Designing a minibinder against a DUF559 domain

The target is a bacterial DUF559 domain-containing protein, and the binder is a minibinder of 91 residues. Both the structures and the changes in binding described here are a computer model's predictions; none was measured in the lab.

Target sequence: MRSTRNHQRERSLRRDQTEAECVLWQHLRDRRLLGRKFRRQHRIGPYFADFACLEAALVIELDGSQHLTQQRHDGARTRFLETQGYRVLRFWNDDVLRETNVVLTAITAALAPHPPLY
Starting binder sequence: MKKSKFKVKIKLLNNAIIIPVDKKDLTKEDAEEAAEEVLKEFEGVTMSPIVRAEINGNDVYVLELEYNGEEYPLLIINSKSAKKIKLLFPQ

Backbone model:
């Protein structure tokens, strides 16, 4: 049985994840960023990407964990997405919430040089 | 001649400034030092707080530079990781 502390940590991480996703989506939805189409919770193989821009082959992942050692668990996910041709850009929820403009600047940099059409 | 702690080489990647740093395990403090080195080369430049990110599993530190009303993303990353990122974002 997991301790009460582990339960509260899991709930807090889930709330921060949802809030960060909402904040970022307000900037990505409706082609608001460089006219690019973003999709939420998009399925790629066995995984669901938090956000995906298919035309730029860009996946955006939001993470609530502050522990680098847990990133080893995500290595297979990142490697699979890479084999499918995706670039995976990951941010921490705190940074999305506190430094939204810097996060958007990084995403914008990753979206170019995608031509809008031909 | 001022001794640089880092070999700073500016590269543009789709309107982003890439600062490769020849240090294996970059910290936020290392990124702040690299950003300050860039700031010393320019007058009238301000920078945002630094955000930690990952690109394909490689640690990247991101900030926004503002100069003459123009905003420039700046990415600070290990030199080996910068070579990998260059391959993912052809110019």
């Amino acid at each position: 049985m997991r301790s009460t502390r582990n339960h509260q940590r899991e709930r807090s991480l889930r709330r921060d994840q949802t809030e960060a996703e909402c904040v970022l989506w307000q900037h990505l939805r409706d082609r608001r960023l460089l006219g690019r189409k973003f999709r939420r919770q998009h399925r790629i193989g066995p995984y669901f990407a938090d956000f995906a821009c298919l035309e730029a082959a860009l996946v955006i992942e939001l993470d609530g964990s502050q522990h680098l050692t847990q990133q080893r668990h995500d290595g297979a996910r990142t490697r699979f997405l890479e084999t499918q041709g995706y670039r995976v850009l990951r941010f921490w929820n705190d940074d999305v919430l506190r430094e939204t403009n810097v996060v958007l600047t990084a995403i914008t940099a990753a979206l170019a040089p995608h031509p809008p059409l031909y | 001649m001022k001794k640089s702690k880092f070999k700073v080489k500016i590269k543009l990647l789709n309107n982003a400034i890439i600062i490769p740093v020849d240090k294996k395990d970059l910290t936020k403090e290392d990124a702040e030092e690299a950003a300050e080195e860039v700031l010393k080369e320019f007058e009238g430049v301000t920078m945002s707080p630094i955000v930690r990110a990952e690109i394909n599993g490689n640690d990247v530190y991101v900030l926004e530079l503002e100069y003459n009303g123009e905003e420039y993303p700046l990415l600070i990353i290990n030199s080996k990781s910068a070579k990998k990122i260059k391959l993912l974002f052809p110019q």

How does the starting design sit? Its third strand lies along a strand of the target. Binder Glu54 pairs backbone to backbone with target Arg90 and forms a salt bridge with it, while binder Asn56 pairs with target Val88 and also hydrogen-bonds to target Glu82. Between them, binder Ile55 rests on target Leu89; just before them, binder Ala53 meets target Phe91. Binder Val51, Val62, Glu64 and Pro73 face a target helix around Val102, Thr105 and Ala109. Pro49 sits against target Glu99, and Leu88 and Phe89 cover target Arg87 and Ala110. This is the first working design.

1. What happens with tyrosine in place of Leu13, arginine in place of Glu64, methionine in place of Leu65 and glutamate in place of Lys83? Only Glu64, on strand 3's neighbor, strand 4, has a steady contact: a hydrogen bond to target Thr105. Result: predicted binding is essentially unchanged, and the working design stays. Arg64 now packs against Thr105, and the other three still touch nothing steadily. Thr105 is uncharged, which may be why either charge is tolerated.

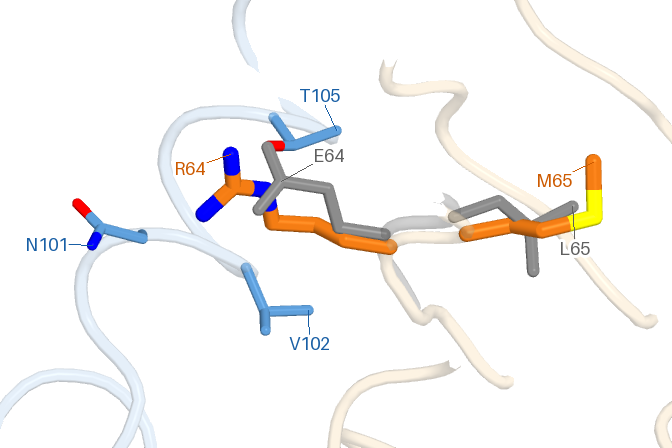
Arginine in place of Glu64 and methionine in place of Leu65, near target Asn101, Val102 and Thr105; old side chains are gray, new ones orange and target residues blue. Throughout, dashed lines are the polar contacts of just the one model drawn; the text counts only contacts that most of the models share.

2. Can the edge of the interface be trimmed, with histidine in place of Arg52 and alanine in place of Leu88? Arg52, on strand 3, only grazes target Leu68, Trp92 and Asp95; Leu88, on the second helix, packs against target Arg87. Result: the pair looks harmless but no better, so neither replacement is kept. His52 stacks up contact with Trp92, including a hydrogen bond, and Ala88 reaches Arg87 through its backbone. Elsewhere, Asn56 loses its bond to Glu82 and Pro73 its packing on Ala109, so gains and losses may offset.

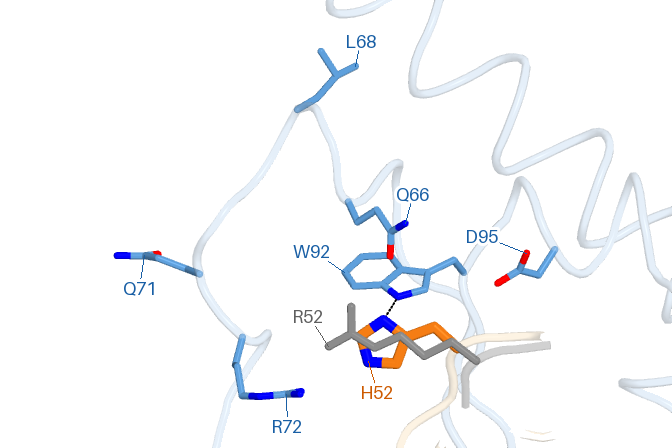
Histidine in place of Arg52, near target Trp92, Asp95 and Leu68.

3. What if four strand positions change, with glutamate in place of Leu13, glutamate in place of Arg52, glycine in place of Ala53 and tyrosine in place of Leu63? Ala53 packs against target Phe91, Arg52 and Leu63 touch the target lightly, and Leu13 makes no steady contact. Result: this variant ranks far lower, and the working design stands. The model no longer places the binder with confidence, so there are no new contacts to read. Glu52 would bring negative charge near target Asp95, a possible factor, but the four replacements cannot be separated.

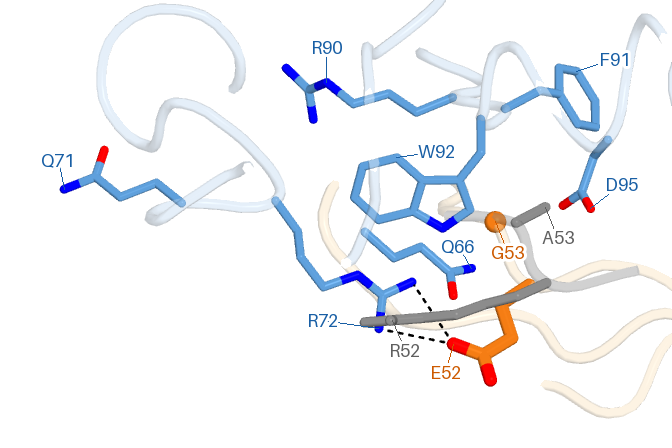
Glutamate in place of Arg52 and glycine in place of Ala53, near target Phe91, Trp92 and Asp95.

4. Does more grease help, with isoleucine in place of Asn14 and leucine in place of Pro49, Arg52 and Val62? Pro49 packs on target Glu99 and Val62 on target Val102; Asn14 and Arg52 have only light contacts. Result: predicted affinity decreases greatly, and all four are dropped. No trustworthy placement emerges. Greasy side chains have little to offer charged neighbors such as Glu99 and Asp95, which may contribute, though no single replacement can be blamed.

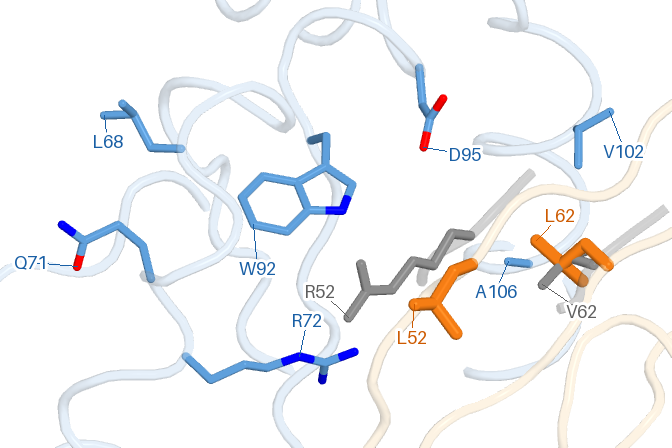
Leucine in place of Arg52 and of Val62, near target Trp92, Asp95, Val102 and Ala106.

5. How much does the tail end matter, with isoleucine in place of Leu88 and tyrosine in place of Phe89? Leu88 packs on target Arg87, and Phe89, in the loop after the helix, on target Ala110. Result: the modelled interaction is about as strong as before, and the working design is retained. Ile88 loses its steady contact, Tyr89 turns to target Pro115, and Ile55 picks up Arg87. Tyrosine keeps an aromatic ring, which probably lets it find another nonpolar partner.

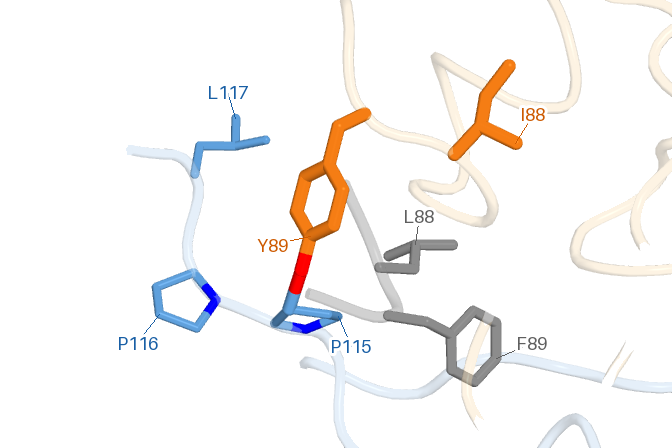
Tyrosine in place of Phe89 and isoleucine in place of Leu88, near target Pro115, Pro116 and Leu117, with the old binder laid onto the new pose.

6. What follows from isoleucine in place of Asn14, glutamate in place of Ala53, methionine in place of Leu63 and tyrosine in place of Pro73? Ala53 packs on target Phe91, and Pro73, on strand 5, on target Thr105 and Ala109; Asn14 and Leu63 sit at the margins. Result: the set is predicted to be very harmful and is not carried forward. The binding pose becomes uncertain. Placing a charge beside Phe91 is one plausible problem, but the bulky Tyr73 is another change in the same set.

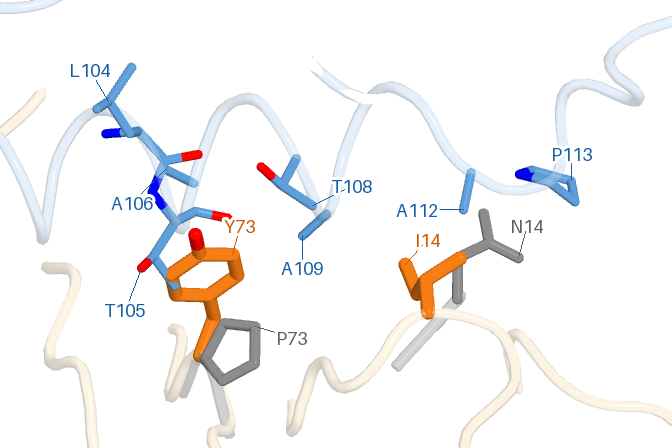
Tyrosine in place of Pro73 and isoleucine in place of Asn14, near target Thr105, Ala109 and Pro113, with the variant laid onto the earlier design's pose.

7. Try isoleucine in place of Pro49, glycine in place of Ala53, histidine in place of Asn56 and glutamate in place of Phe89: what changes? Pro49 packs on target Glu99, Ala53 on Phe91 and Phe89 on Ala110. Asn56 bonds to Glu82 and, through both backbone and side chain, to the backbone of Val88. Result: predicted binding is drastically reduced, so the earlier design remains. The model finds no reliable arrangement. Each position had a real contact to lose, and the variant cannot say which loss matters most.

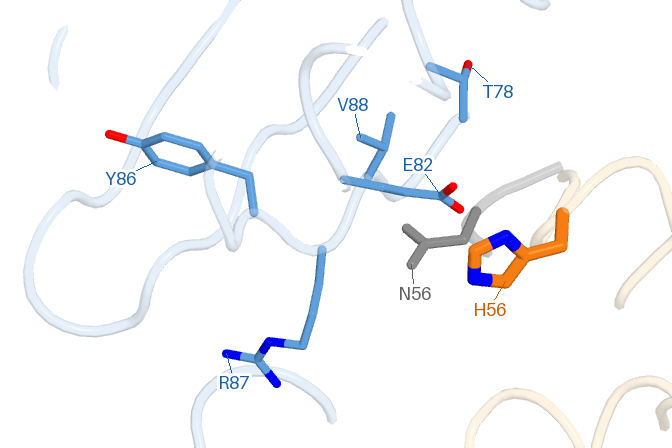
Histidine in place of Asn56, near target Glu82, Arg87 and Val88, with the variant laid onto the earlier design's pose.

8. A smaller test: histidine in place of Pro49 and glutamate in place of Ala53. The old residues pack on target Glu99 and Phe91, respectively. Result: the variant ranks far lower, and neither replacement survives. Again the model cannot settle the complex. Glu53 would set a charge against aromatic Phe91, a likely mismatch, though His49 may share the blame.

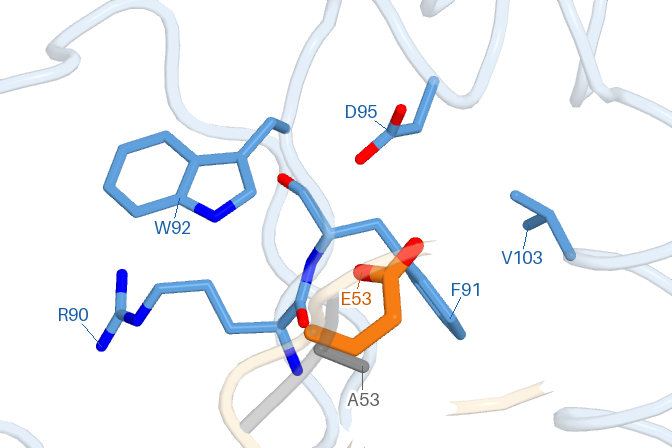
Glutamate in place of Ala53, near target Arg90, Phe91 and Trp92, with the variant laid onto the earlier design's pose.

9. Can the rim take more polarity, with asparagine in place of Leu63 and tyrosine in place of Phe89? Leu63 only skims target Val102, while Phe89 packs on target Ala110. Result: the modelled interaction gets weaker, and the working design holds. The binder shifts, Tyr89 lands on Arg87, and Asn63 still skims Val102. Polar Asn63 is perhaps a poorer neighbor for nonpolar Val102; Tyr89 was tolerated in an earlier pairing, but its role here is not isolated.

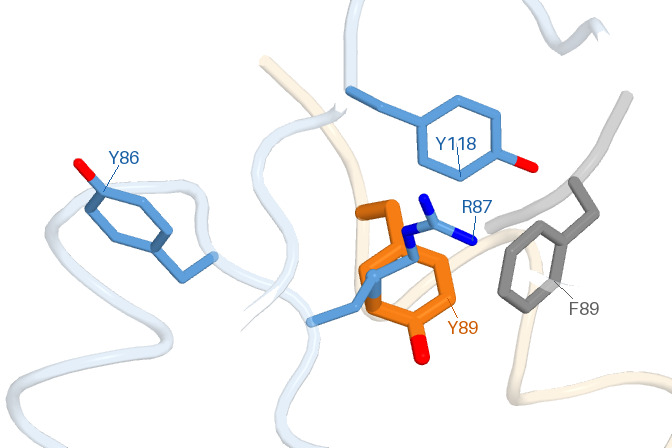
Tyrosine in place of Phe89, near target Tyr86, Arg87 and Tyr118, with the old binder laid onto the new pose.

10. What do smaller side chains do, with glycine in place of Pro49 and serine in place of Val62? Pro49 packs on target Glu99 and Val62 on target Val102. Result: predicted affinity decreases, and both replacements are discarded. Gly49 and Ser62 make only slight contact with this helix face. Less side chain, and a polar one at 62, probably leaves Val102 poorly covered.

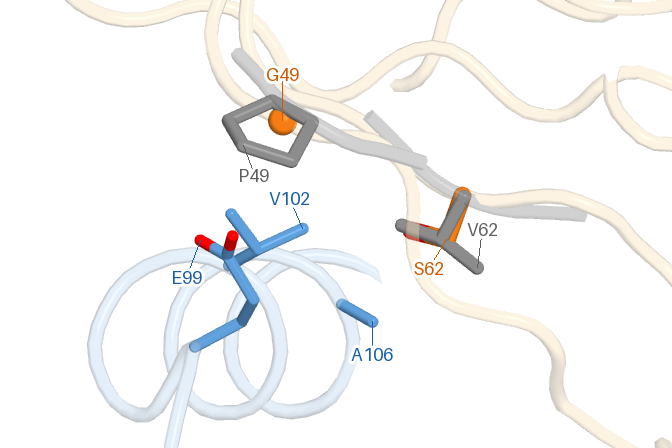
Serine in place of Val62 and glycine in place of Pro49, near target Glu99, Val102 and Ala106.

11. Is aspartate in place of Asn56, with histidine in place of Phe89, a fair exchange? Asn56 bonds to target Glu82 and pairs with Val88; Phe89 packs on Ala110. Result: the pair is predicted to be harmful, and the working design is unaltered. Asp56 keeps its bonds to Val88 but now puts negative charge close to Glu82, a likely cost. His89 has no steady contact, which may add to it.

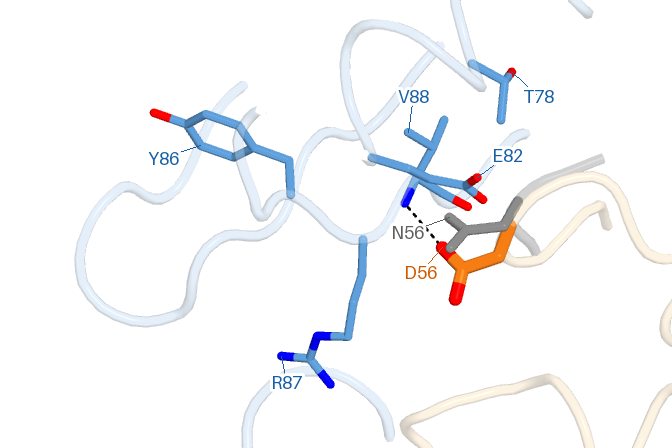
Aspartate in place of Asn56, near target Glu82, Arg87 and Val88.

12. What about alanine in place of Pro49 and tyrosine in place of Ala53? Pro49 packs on target Glu99, and Ala53 on target Phe91. Result: this variant ranks far higher and becomes the working design, carrying both Ala49 and Tyr53. Tyr53 covers Phe91 and also reaches Ala106, while Ala49 still packs on Glu99. The binder shifts and Val62 loses Val102. The larger aromatic surface at 53 is the likely gain, though the two replacements arrived together.

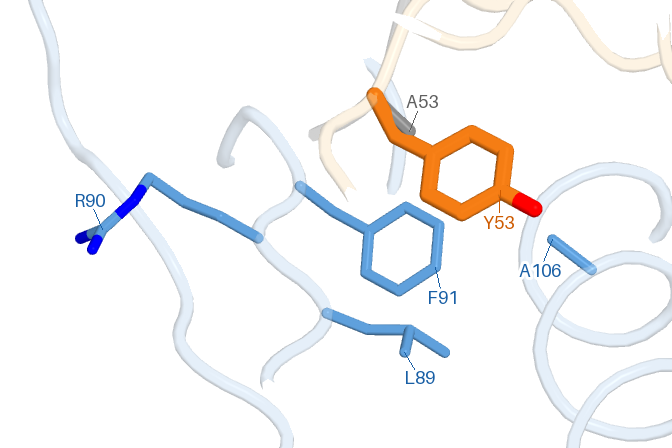
Tyrosine in place of Ala53, near target Leu89, Phe91 and Ala106.

13. Does the new design depend on its tyrosine? Alanine takes the place of Tyr53, and of Leu63 as well. Tyr53 packs on target Phe91 and Ala106; Leu63 brushes Val102 and Thr105. Result: predicted binding is reduced, so Tyr53 and Leu63 stay. Ala53 keeps Phe91 but loses Ala106, and Ala63 brushes the same residues as before. Even renewed packing by Asn56 on Arg87 and Val62 on Val102 does not compensate, which suggests that the lost aromatic bulk matters.

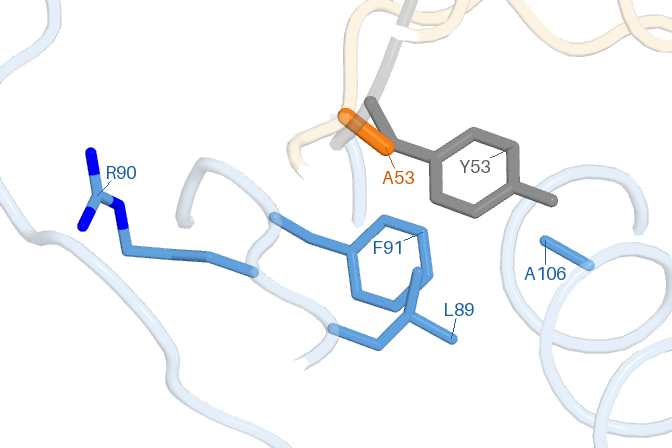
Alanine in place of Tyr53, near target Leu89, Phe91 and Ala106.

14. How do the strand's polar anchors respond to alanine in place of Glu54 and serine in place of Asn56, alongside histidine in place of Leu13 and phenylalanine in place of Ala16? Glu54 has its salt bridge and backbone pairing with target Arg90; Asn56 bonds to Glu82 and Val88. Leu13 and Ala16 merely graze Ala109. Result: the modelled interaction gets far weaker, and nothing is adopted. Confidence in the pose is lost. Ala54 cannot form a salt bridge with Arg90, a probable part of the cost.

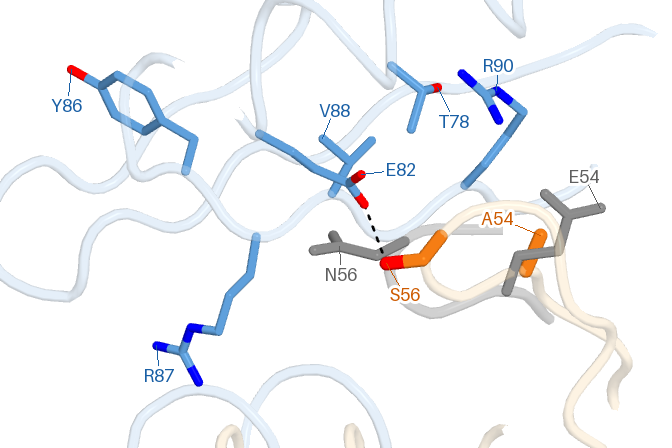
Serine in place of Asn56 and alanine in place of Glu54, near target Glu82, Val88 and Arg90.

15. And if only those two anchors change, with asparagine in place of Glu54 and isoleucine in place of Asn56? The contacts at stake are the same: Arg90 for Glu54, Glu82 and Val88 for Asn56. Result: the variant is predicted to be severely harmful, and the working design keeps both anchors. No dependable pose appears. Asn54 lacks the charge to pair with Arg90, and Ile56 cannot hydrogen-bond through its side chain; either loss could weigh heavily.

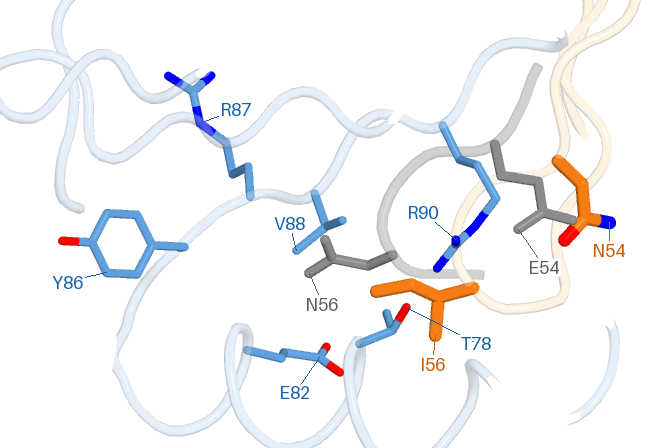
Isoleucine in place of Asn56 and asparagine in place of Glu54, near target Glu82, Val88 and Arg90, with the variant laid onto the earlier design's pose.

16. Consider aspartate in place of Asn15, glutamate in place of Asp25, proline in place of Ala49 and alanine in place of Tyr53. Positions 15 and 25 touch nothing steadily; Ala49 packs on target Glu99, and Tyr53 on Phe91 and Ala106. Result: predicted affinity drops sharply, and the working design is kept. Pro49 still packs on Glu99, and Val62 regains Val102, but Ala53 no longer reaches Ala106. Losing the tyrosine's bulk is again the likeliest reason.

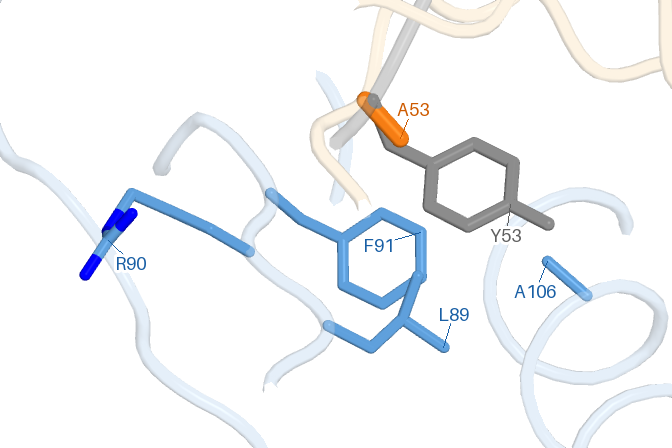
Alanine in place of Tyr53, near target Leu89, Phe91 and Ala106.

17. What comes of isoleucine in place of Val8, proline in place of Ala49, leucine in place of Ile55 and alanine in place of Leu63? Val8 is away from the interface, Ala49 packs on target Glu99, Ile55 on Leu89, and Leu63 brushes Val102 and Thr105. Result: predicted binding is improved, and all four enter the working design, with Tyr53 still in place. The replaced positions keep their old partners. The new packing is elsewhere: Asn56 on Arg87, Val62 on Val102 and Pro90 on Ala110. The contacts do not show which replacement brings this about.

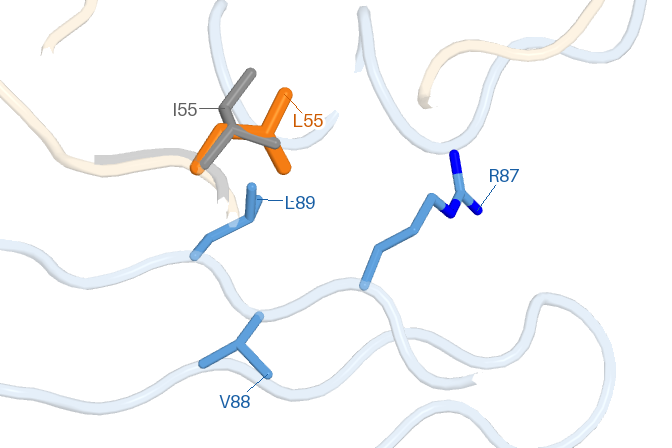
Leucine in place of Ile55, near target Arg87, Val88 and Leu89.

18. Would slight reshaping help, with valine in place of Ile18 and leucine in place of Val62? Ile18 has no steady contact; Val62 packs on target Val102 and Ala106. Result: the variant ranks far lower, and the working design is left as it was. Leu62 keeps both partners and adds Thr105, yet Pro73 loses Ala109. The larger side chain may fit less well here, but the contacts alone do not explain so big a drop.

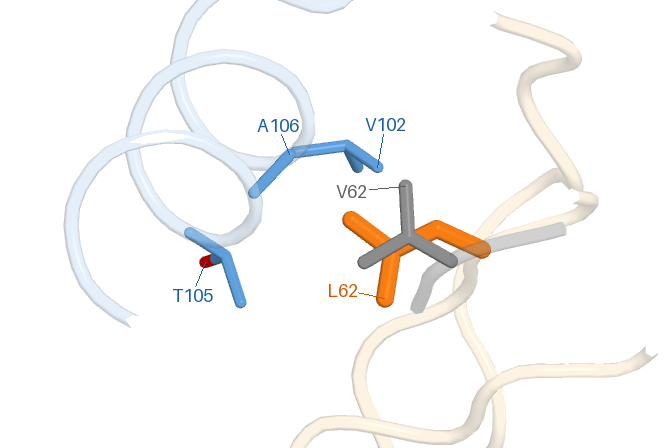
Leucine in place of Val62, near target Val102, Thr105 and Ala106.

The best design overall is therefore the variant from paragraph 17. It differs from the start by isoleucine at 8, tyrosine at 53, leucine at 55 and alanine at 63; position 49 is proline again. It ranks far higher than the start in the predictions.

Final binder sequence: MKKSKFKIKIKLLNNAIIIPVDKKDLTKEDAEEAAEEVLKEFEGVTMSPIVRYELNGNDVYVAELEYNGEEYPLLIINSKSAKKIKLLFPQ

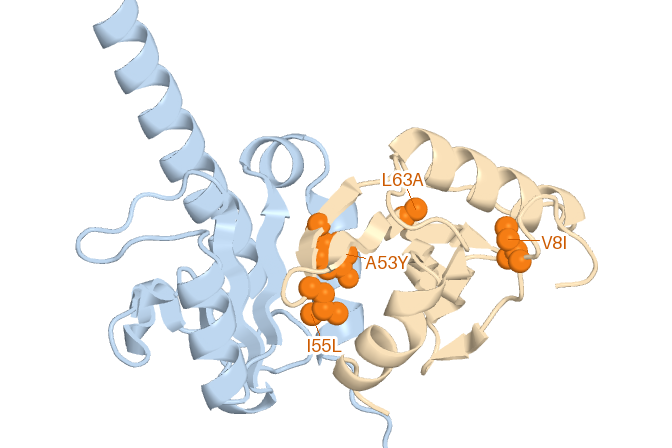
The whole final complex, with the target pale blue, the binder pale orange and the side chains that differ from the start shown as orange spheres.

What does this target want from a binder? The predictions favor a strand laid along target residues 88 to 90, with polar anchors at its pairing positions. Binder position 54 calls for an acid to meet Arg90, and position 56 for asparagine, which serves both Glu82 and Val88. Every replacement tried at either site ranks lower, though always in company.

The clearest lesson is at position 53, where a large aromatic side chain covers Phe91 and Ala106. Alanine there ranks lower whenever it replaces tyrosine, and the sets with glycine or glutamate fare badly. At 55, both isoleucine and leucine suit Leu89.

Against the target's helix, position 62 favors valine: serine and leucine both accompany losses, so size and greasiness both seem to count. Proline or alanine serves at 49, while the sets with glycine, histidine, leucine or isoleucine do worse. Position 64 looks tolerant, and so does 88. At 89, an aromatic ring is the safer choice, although tyrosine gives mixed results. Above all, the predictions advise against placing acid beside Glu82 or Phe91, and against giving up the partner of Arg90.